# Tuning a minibinder against a DinB family protein

A histidine, clustered with other histidines and a tyrosine, marks the binding site on our target, a DinB family protein from Myroides pelagicus. The binder has 87 residues and meets it with its first and third helices and a long terminal loop. Every structure and binding outcome here comes from computation, not measurement.

Target sequence: MTIMKHDYYISLTANTSVLQMLTDRIVIVNDLFDKIETFDKWSYTYAEGKWTIKQLIQHLIDCERIFSFRVLHIIRHDKTPLFGFDENVYAEFGTAEIGETEDLKNEYLALMRSIYFMYKRLSREELAIRAQIIDYEISIEEIGLMMAGHCLHHLRVIEEIYL

Starting binder: MDEKLREYLREVVILLHKSDLSPEEKKEVFKETIKEALEVILNDPDSSPASKAEKLKDLARRAPLLEAELFFDDQDNPDKAFKSSSS

In silico complex, binder last:
Amino acid sequence: MTIMKHDYYISLTANTSVLQMLTDRIVIVNDLFDKIETFDKWSYTYAEGKWTIKQLIQHLIDCERIFSFRVLHIIRHDKTPLFGFDENVYAEFGTAEIGETEDLKNEYLALMRSIYFMYKRLSREELAIRAQIIDYEISIEEIGLMMAGHCLHHLRVIEEIYL
Amino acid sequence: MDEKLREYLREVVILLHKSDLSPEEKKEVFKETIKEALEVILNDPDSSPASKAEKLKDLARRAPLLEAELFFDDQDNPDKAFKSSSS
């Protein structure tokens, strides 16, 4: 049985409201940043071919930029097609290892806050809007839960395997 | 024991990533590793039933995480399905 990743990530939110998940995860991310700094592991990976912690954070940022664009697109009633992205190409041309770590941390914190406020303004009716994304259908509420669940998944991977 | 078991599971995942084993072989070693972890928790004479229950909950939380990291996706994209570990 093939399981779609977005459904898995949504399941990690345990029926918590999307707005609360988008707030709570910011605290969790910030706490994890402190642990990574304490262990001095920003550029660490546990195996050849696996992302470093910096690359994992860049991946979260990249995904949430794309997913929050989709939220914007849908709530603005733009009917033009939405497209996927190639996560391997994004990682190949990523800049996480080039810039300052503090900039990467602040970029994600700013992005997460921006996404929170996008959701804070949405009505119940807007949260229920469903749209087609390439191969699957998803609601605005579910996209927010997916972003939070995806974030939480990778934070746990960092904490349990990298640290 | 929880710390030792945590480190053991982490070490097995790292070794499996580095190995030349086939996906089927990695899946089998992982299953056996989880089975061993269950036996260690259940058979620990120094743990109360409540302590065992908490360790089992922790293992139940971790095992899918480790499986996802090992078998389903190194390069994650939420738009995609999980890849088959048998492929």

Each candidate adds mutations to the template, the best binder so far.

1. What does Q75Y+K80H do? In the binder's loop, Gln75 rests against target Trp51 and Asn88, while Lys80 forms a salt bridge with target Glu87. Prediction: binding is about the same, and the template stays. Tyr75 also reaches target Glu87 and Ala91, whereas His80 loses the salt bridge, so gain and loss may cancel.

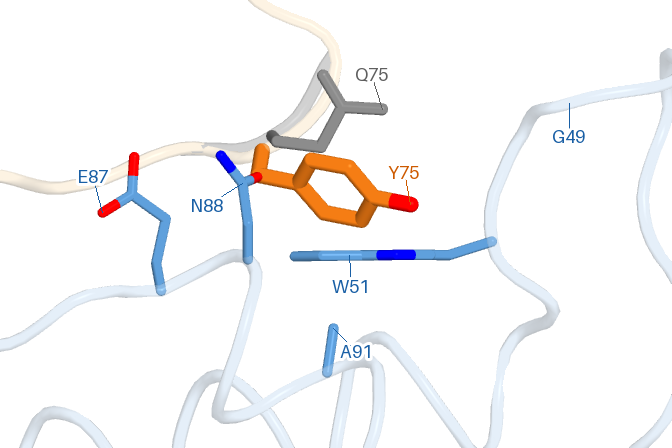
Q75Y, with the old side chain gray, the new one orange, and target residues including Trp51, Glu87 and Asn88 blue. The close-ups each come from a single predicted structure, whose polar contacts are dashed; a bond that most other predictions lack is treated as absent in the text.

2. How does R61E+D79I fare? Binder Arg61, in helix 3, pairs with target Glu160 near Arg156. The loop's Asp79 pairs with target Arg70 and hydrogen-bonds to Tyr136. Prediction: this candidate binds worse. It has no reliable modelled placement, though losing those salt bridges is a plausible cause.

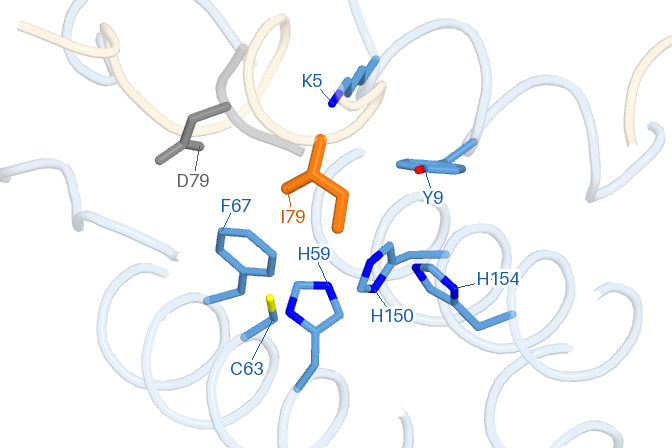
D79I, shown with target residues including Tyr9, His59 and Phe67.

3. What about L65M+A68I, both in helix 3? Leu65 lies against target Arg156 and Glu160, while Ala68 makes no consistent contact. Prediction: binding is far better, and this becomes the template. Met65 extends to target His153 and Val157, and Ile68 meets target Tyr8 and His153. Together they probably fill unused space with nonpolar surface, but their contributions cannot be separated.

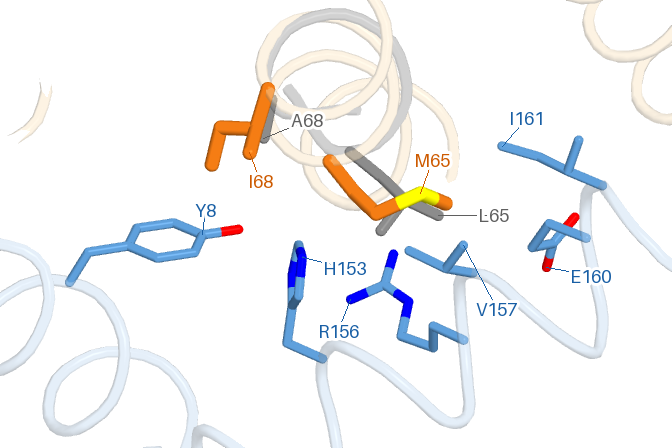
L65M+A68I among target Tyr8, His153, Val157 and Glu160.

4. What follows from K18L+R62S+E69H+D76P? Binder Lys18 grazes target Tyr46, Arg62 pairs with target Glu160, and Glu69 bonds to target Tyr46 and Lys50. Binder Asp76 hydrogen-bonds to target Tyr9 and the histidine cluster of His59, His150 and His154. Prediction: far worse binding, with no dependable structure for the complex. Proline cannot reproduce aspartate's hydrogen bonds, making D76P a suspect, although any of these mutations could contribute.

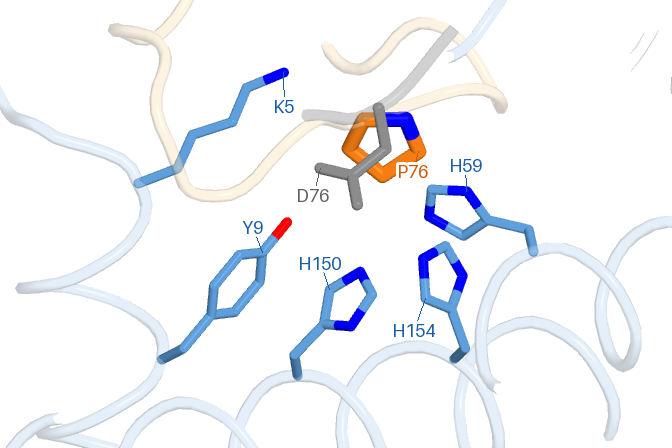
D76P beside target Tyr9, His59, His150 and His154.

5. How about R62F+E69D? In helix 3, Arg62 forms a salt bridge with target Glu160, and Glu69 engages target Tyr46 and Lys50. Prediction: the candidate binds far worse, and its position on the target is uncertain. Aspartate keeps the charge but may be too short to reach, while phenylalanine cannot form arginine's salt bridge.

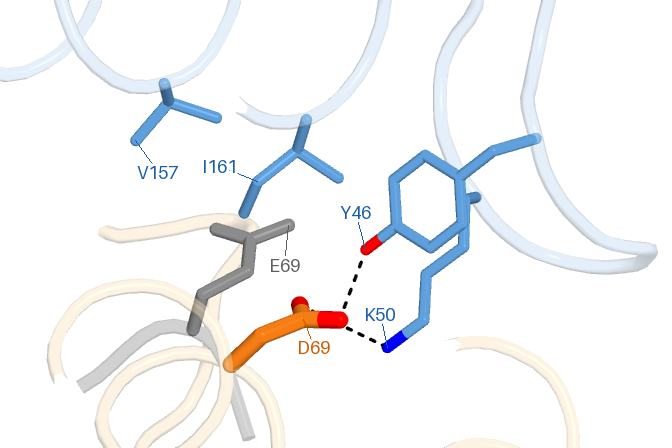
E69D near target Tyr46, Lys50 and Ile161.

6. What happens with R61Q+E69K? Binder Arg61 now leans on the similarly charged target Arg156, while Glu69 pairs with target Lys50. Prediction: binding is far worse, and no trustworthy arrangement emerges. Lys69 would presumably turn attraction to target Lys50 into repulsion, though R61Q may share the blame.

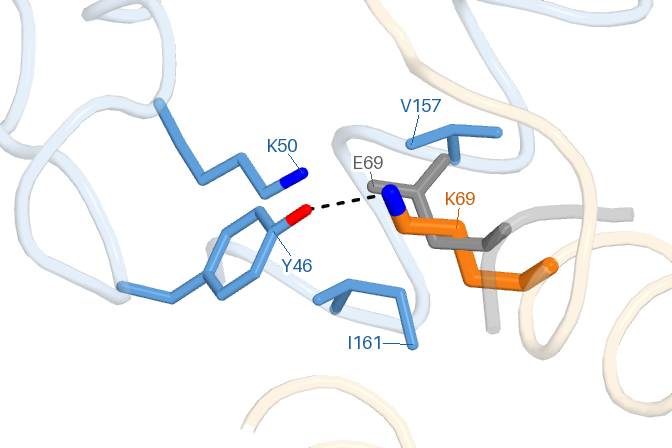
E69K near target Tyr46, Lys50 and Val157.

7. Where does R6H+L66Y+D79S+A81M lead? Binder Arg6 and Leu66 touch target Glu160 and Ile161, respectively. Asp79 holds target Arg70 and Tyr136, and Ala81 skims the target's N-terminus. Prediction: it binds far worse. The binder shifts, with His6 and Tyr66 keeping their neighbors but Ser79 and Met81 finding no lasting partner. Losing Asp79's salt bridge is a possible reason, consistent with candidate 2.

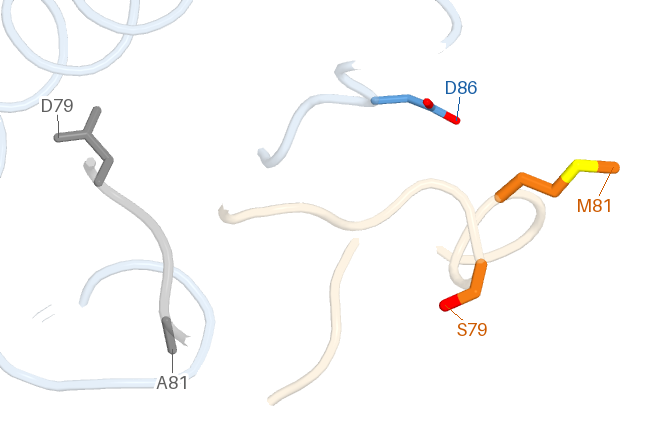
D79S+A81M with target Asp86, the old binder overlaid on the new.

8. What is the effect of D76N+F82E? In the binder's loop, Asp76 bonds to the target's histidine cluster, Tyr9 and Lys5, while Phe82 nestles against target Ile3, Lys5 and Tyr8. Prediction: far worse binding. Asn76 retains little of the polar network, and Glu82 touches only target Lys5. Asparagine is nearly aspartate's size, so the charge may matter, but the lost aromatic packing could matter too.

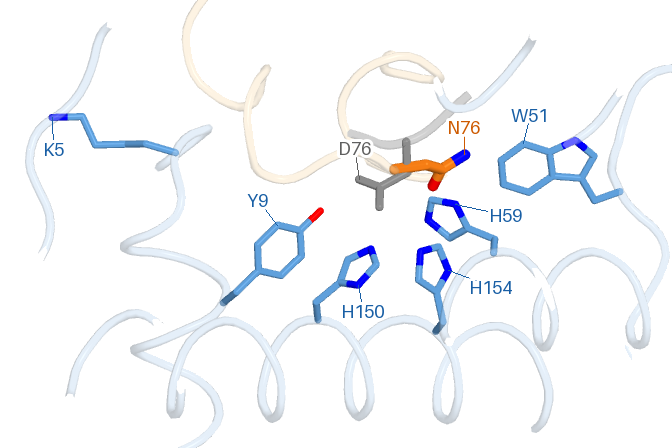
D76N among target Tyr9, His59, His150 and His154.

9. How does E36K+P64L+F72D+A81P compare? Binder Glu36 and Phe72 have no regular partners, Pro64 brushes target Tyr8, and Ala81 lies loosely along the target's N-terminus. Prediction: this one binds better and takes over as the template. Leu64 settles against target Tyr8, Asp72 forms a salt bridge with target Lys5, and Pro81 meets target Thr2 and Met4. Lys36 stays off the interface, so a closer grip on the target's N-terminal segment is the likely gain.

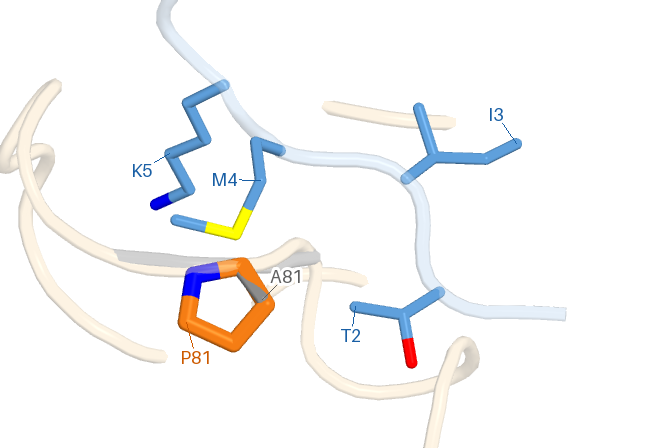
A81P alongside target Thr2, Ile3, Met4 and Lys5.

10. What comes of K18R+Q75Y? Binder Lys18 only just reaches target Tyr46. Gln75 here hydrogen-bonds to target Trp51 and touches Glu87 and Asn88. Prediction: binding is worse. Arg18 gains a hydrogen bond to the backbone of target Tyr46, but Tyr75 keeps only packing against target Trp51. Next door, binder Asp76 loses its bonds to target His59 and His150, suggesting that the bulky ring disturbs this template's loop.

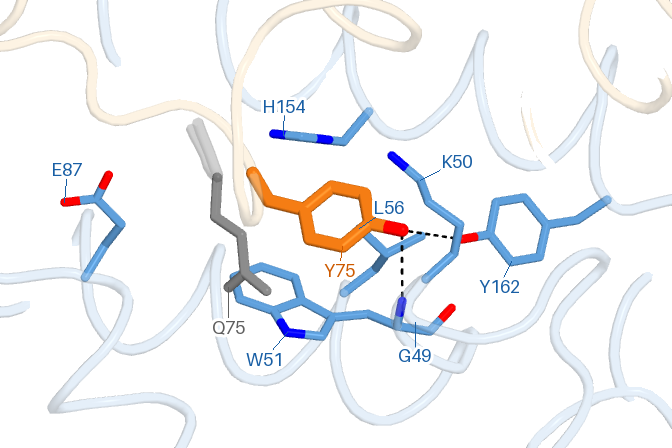
Q75Y with target Trp51, Glu87 and His154.

11. And I14Q+Q75Y? Ile14, in helix 1, sits against target Tyr46, and Gln75 against target Trp51, Glu87 and Asn88. Prediction: the pair binds worse. Gln14 adds a hydrogen bond to the backbone of target Ile161, yet binder Asp76 loses the same bonds as in candidate 10. That points to Tyr75, although its harmless showing in candidate 1 implies that any cost depends on the surrounding sequence.

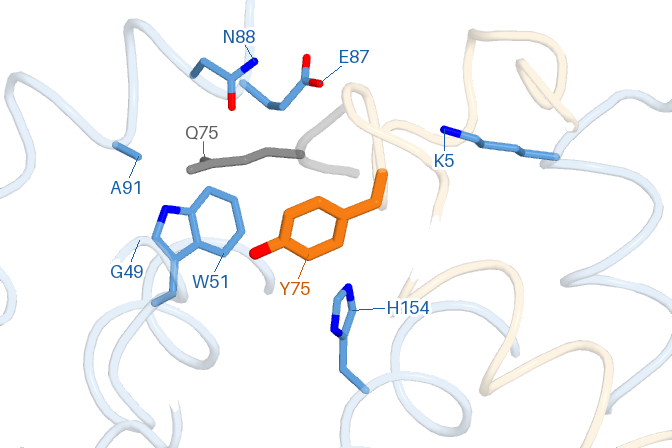
Q75Y with target Trp51, Glu87 and Asn88.

12. What does R6K+L66Q bring? Arg6, in helix 1, hydrogen-bonds to the backbone of target Glu160, and Leu66, in helix 3, touches target Ile161. Prediction: better binding, making this the template. Lys6 has no stable contact, while Gln66 stays against target Ile161, now joined by binder Val13 and Met65. Binder Arg62 picks up a bond to the backbone of target Glu160. The mutated residues' own contacts do not explain the gain, which may come from the helices resettling.

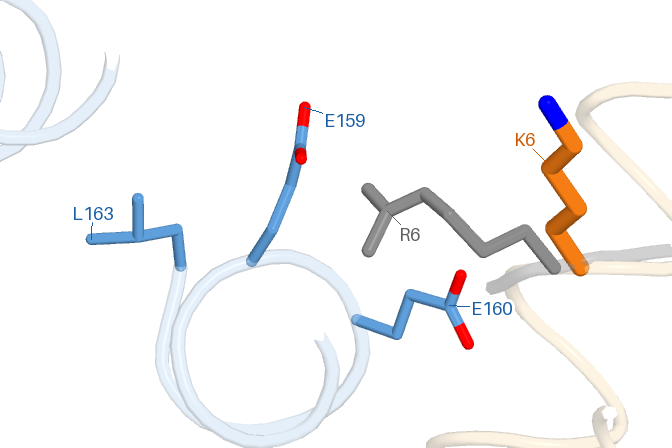
R6K near target Glu159, Glu160 and Leu163.

13. How does I14Q+K35E turn out? Binder Ile14 rests on target Tyr46, while Lys35, in helix 2, has no consistent target partner. Prediction: it binds worse. Gln14 bonds to the backbone of target Ile161, but binder Arg10 and Arg62 lose their bonds to that stretch of backbone. As in candidate 11, glutamine may be a poorer partner for the tyrosine ring, though I14Q is never tested alone.

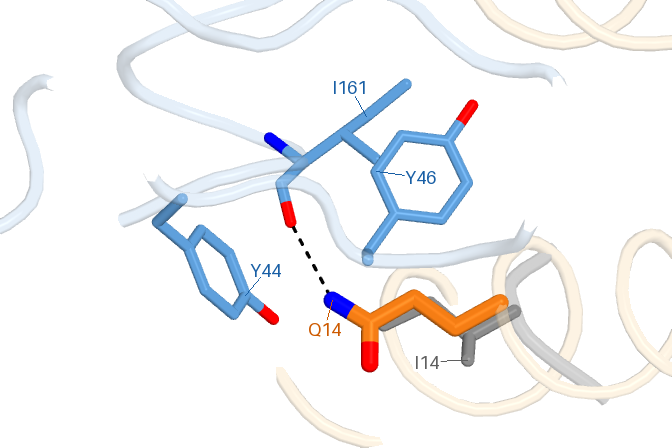
I14Q beside target Tyr44, Tyr46 and Ile161.

14. What about L15A+L64D+D72F+Q75D? Binder Leu15 is off the interface, Leu64 touches target Tyr8, Asp72 pairs with target Lys5, and Gln75 meets target Trp51 and Asn88. Prediction: worse binding. Asp64 and Phe72 lose those contacts, although binder Asp73 takes up a salt bridge to target Lys5. Asp75 lands beside the likewise negative target Glu87. Lost packing and repulsion are both plausible costs.

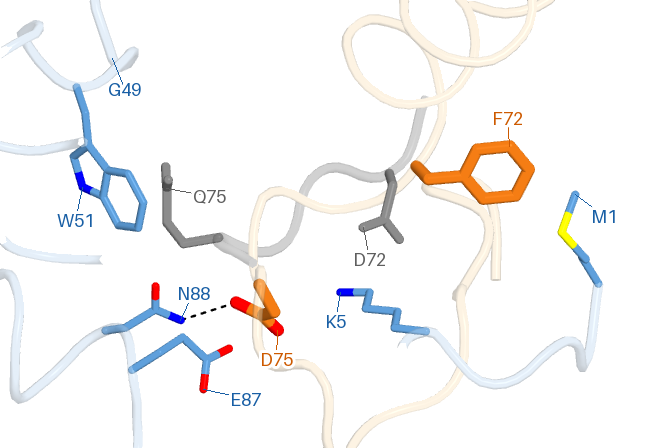
Q75D+D72F with target Lys5, Trp51 and Glu87.

15. What results from H17M+M65W? Binder His17 hydrogen-bonds to target Tyr46, and Met65 lies across target Val157, Glu160 and Ile161. Prediction: this candidate binds far worse. Met17 keeps its packing but loses the hydrogen bond. Trp65 adds contact with target Arg156, while binder Arg62 loses its bond to target Glu160 and Gln66 leaves target Ile161. The rigid ring may crowd helix 3, and the missing His17 bond may also count.

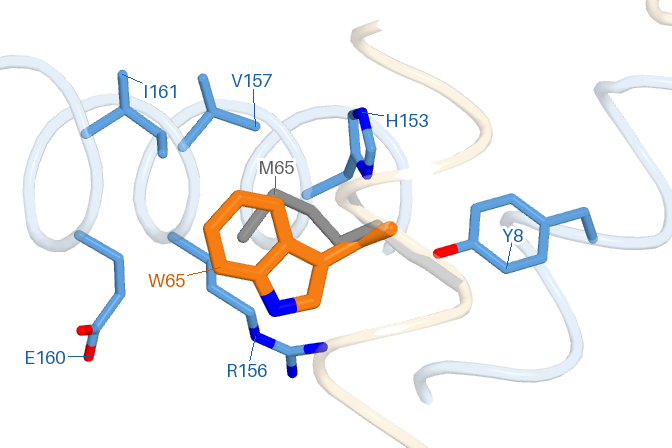
M65W among target Arg156, Val157, Glu160 and Ile161.

The best design is candidate 12, which is predicted to bind far better than the start, with a confidently modelled interface. It carries R6K+E36K+P64L+L65M+L66Q+A68I+F72D+A81P.

Final binder: MDEKLKEYLREVVILLHKSDLSPEEKKEVFKETIKKALEVILNDPDSSPASKAEKLKDLARRALMQEIELFDDDQDNPDKPFKSSSS

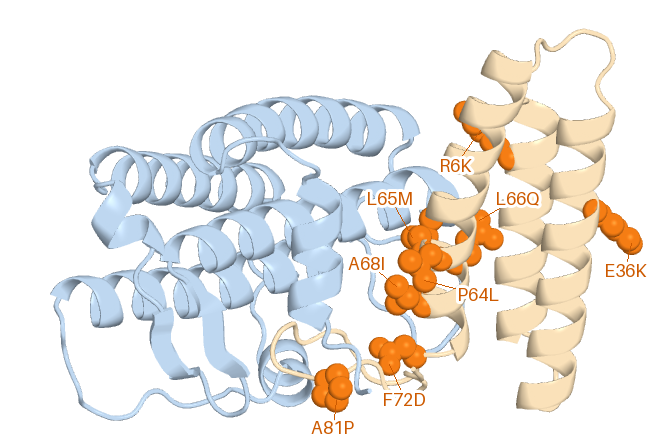
The final complex, with the target pale blue, the binder pale orange and mutated side chains as orange spheres.

What does this target want? In the binder's loop, the predictions favor well-placed acids: Asp76 at the target's histidine cluster, Asp79 at target Arg70, and Asp72 at target Lys5. Binder Pro78, Pro81 and Phe82 supply nonpolar packing around them.

Along helix 3, they favor aliphatic or flexible nonpolar side chains at positions 64, 65 and 68, covering target Tyr8, His153, Val157 and Ile161, with binder Arg62 beside target Glu160. Target Tyr46 and Lys50 appear best served by binder Glu69, supported by Ile14 and His17.

The predictions argue against replacing the binder's acids at 69, 76 and 79, and against tryptophan at 65, glutamine at 14, or tyrosine or aspartate at 75. Because every candidate combines mutations, these preferences remain inferences.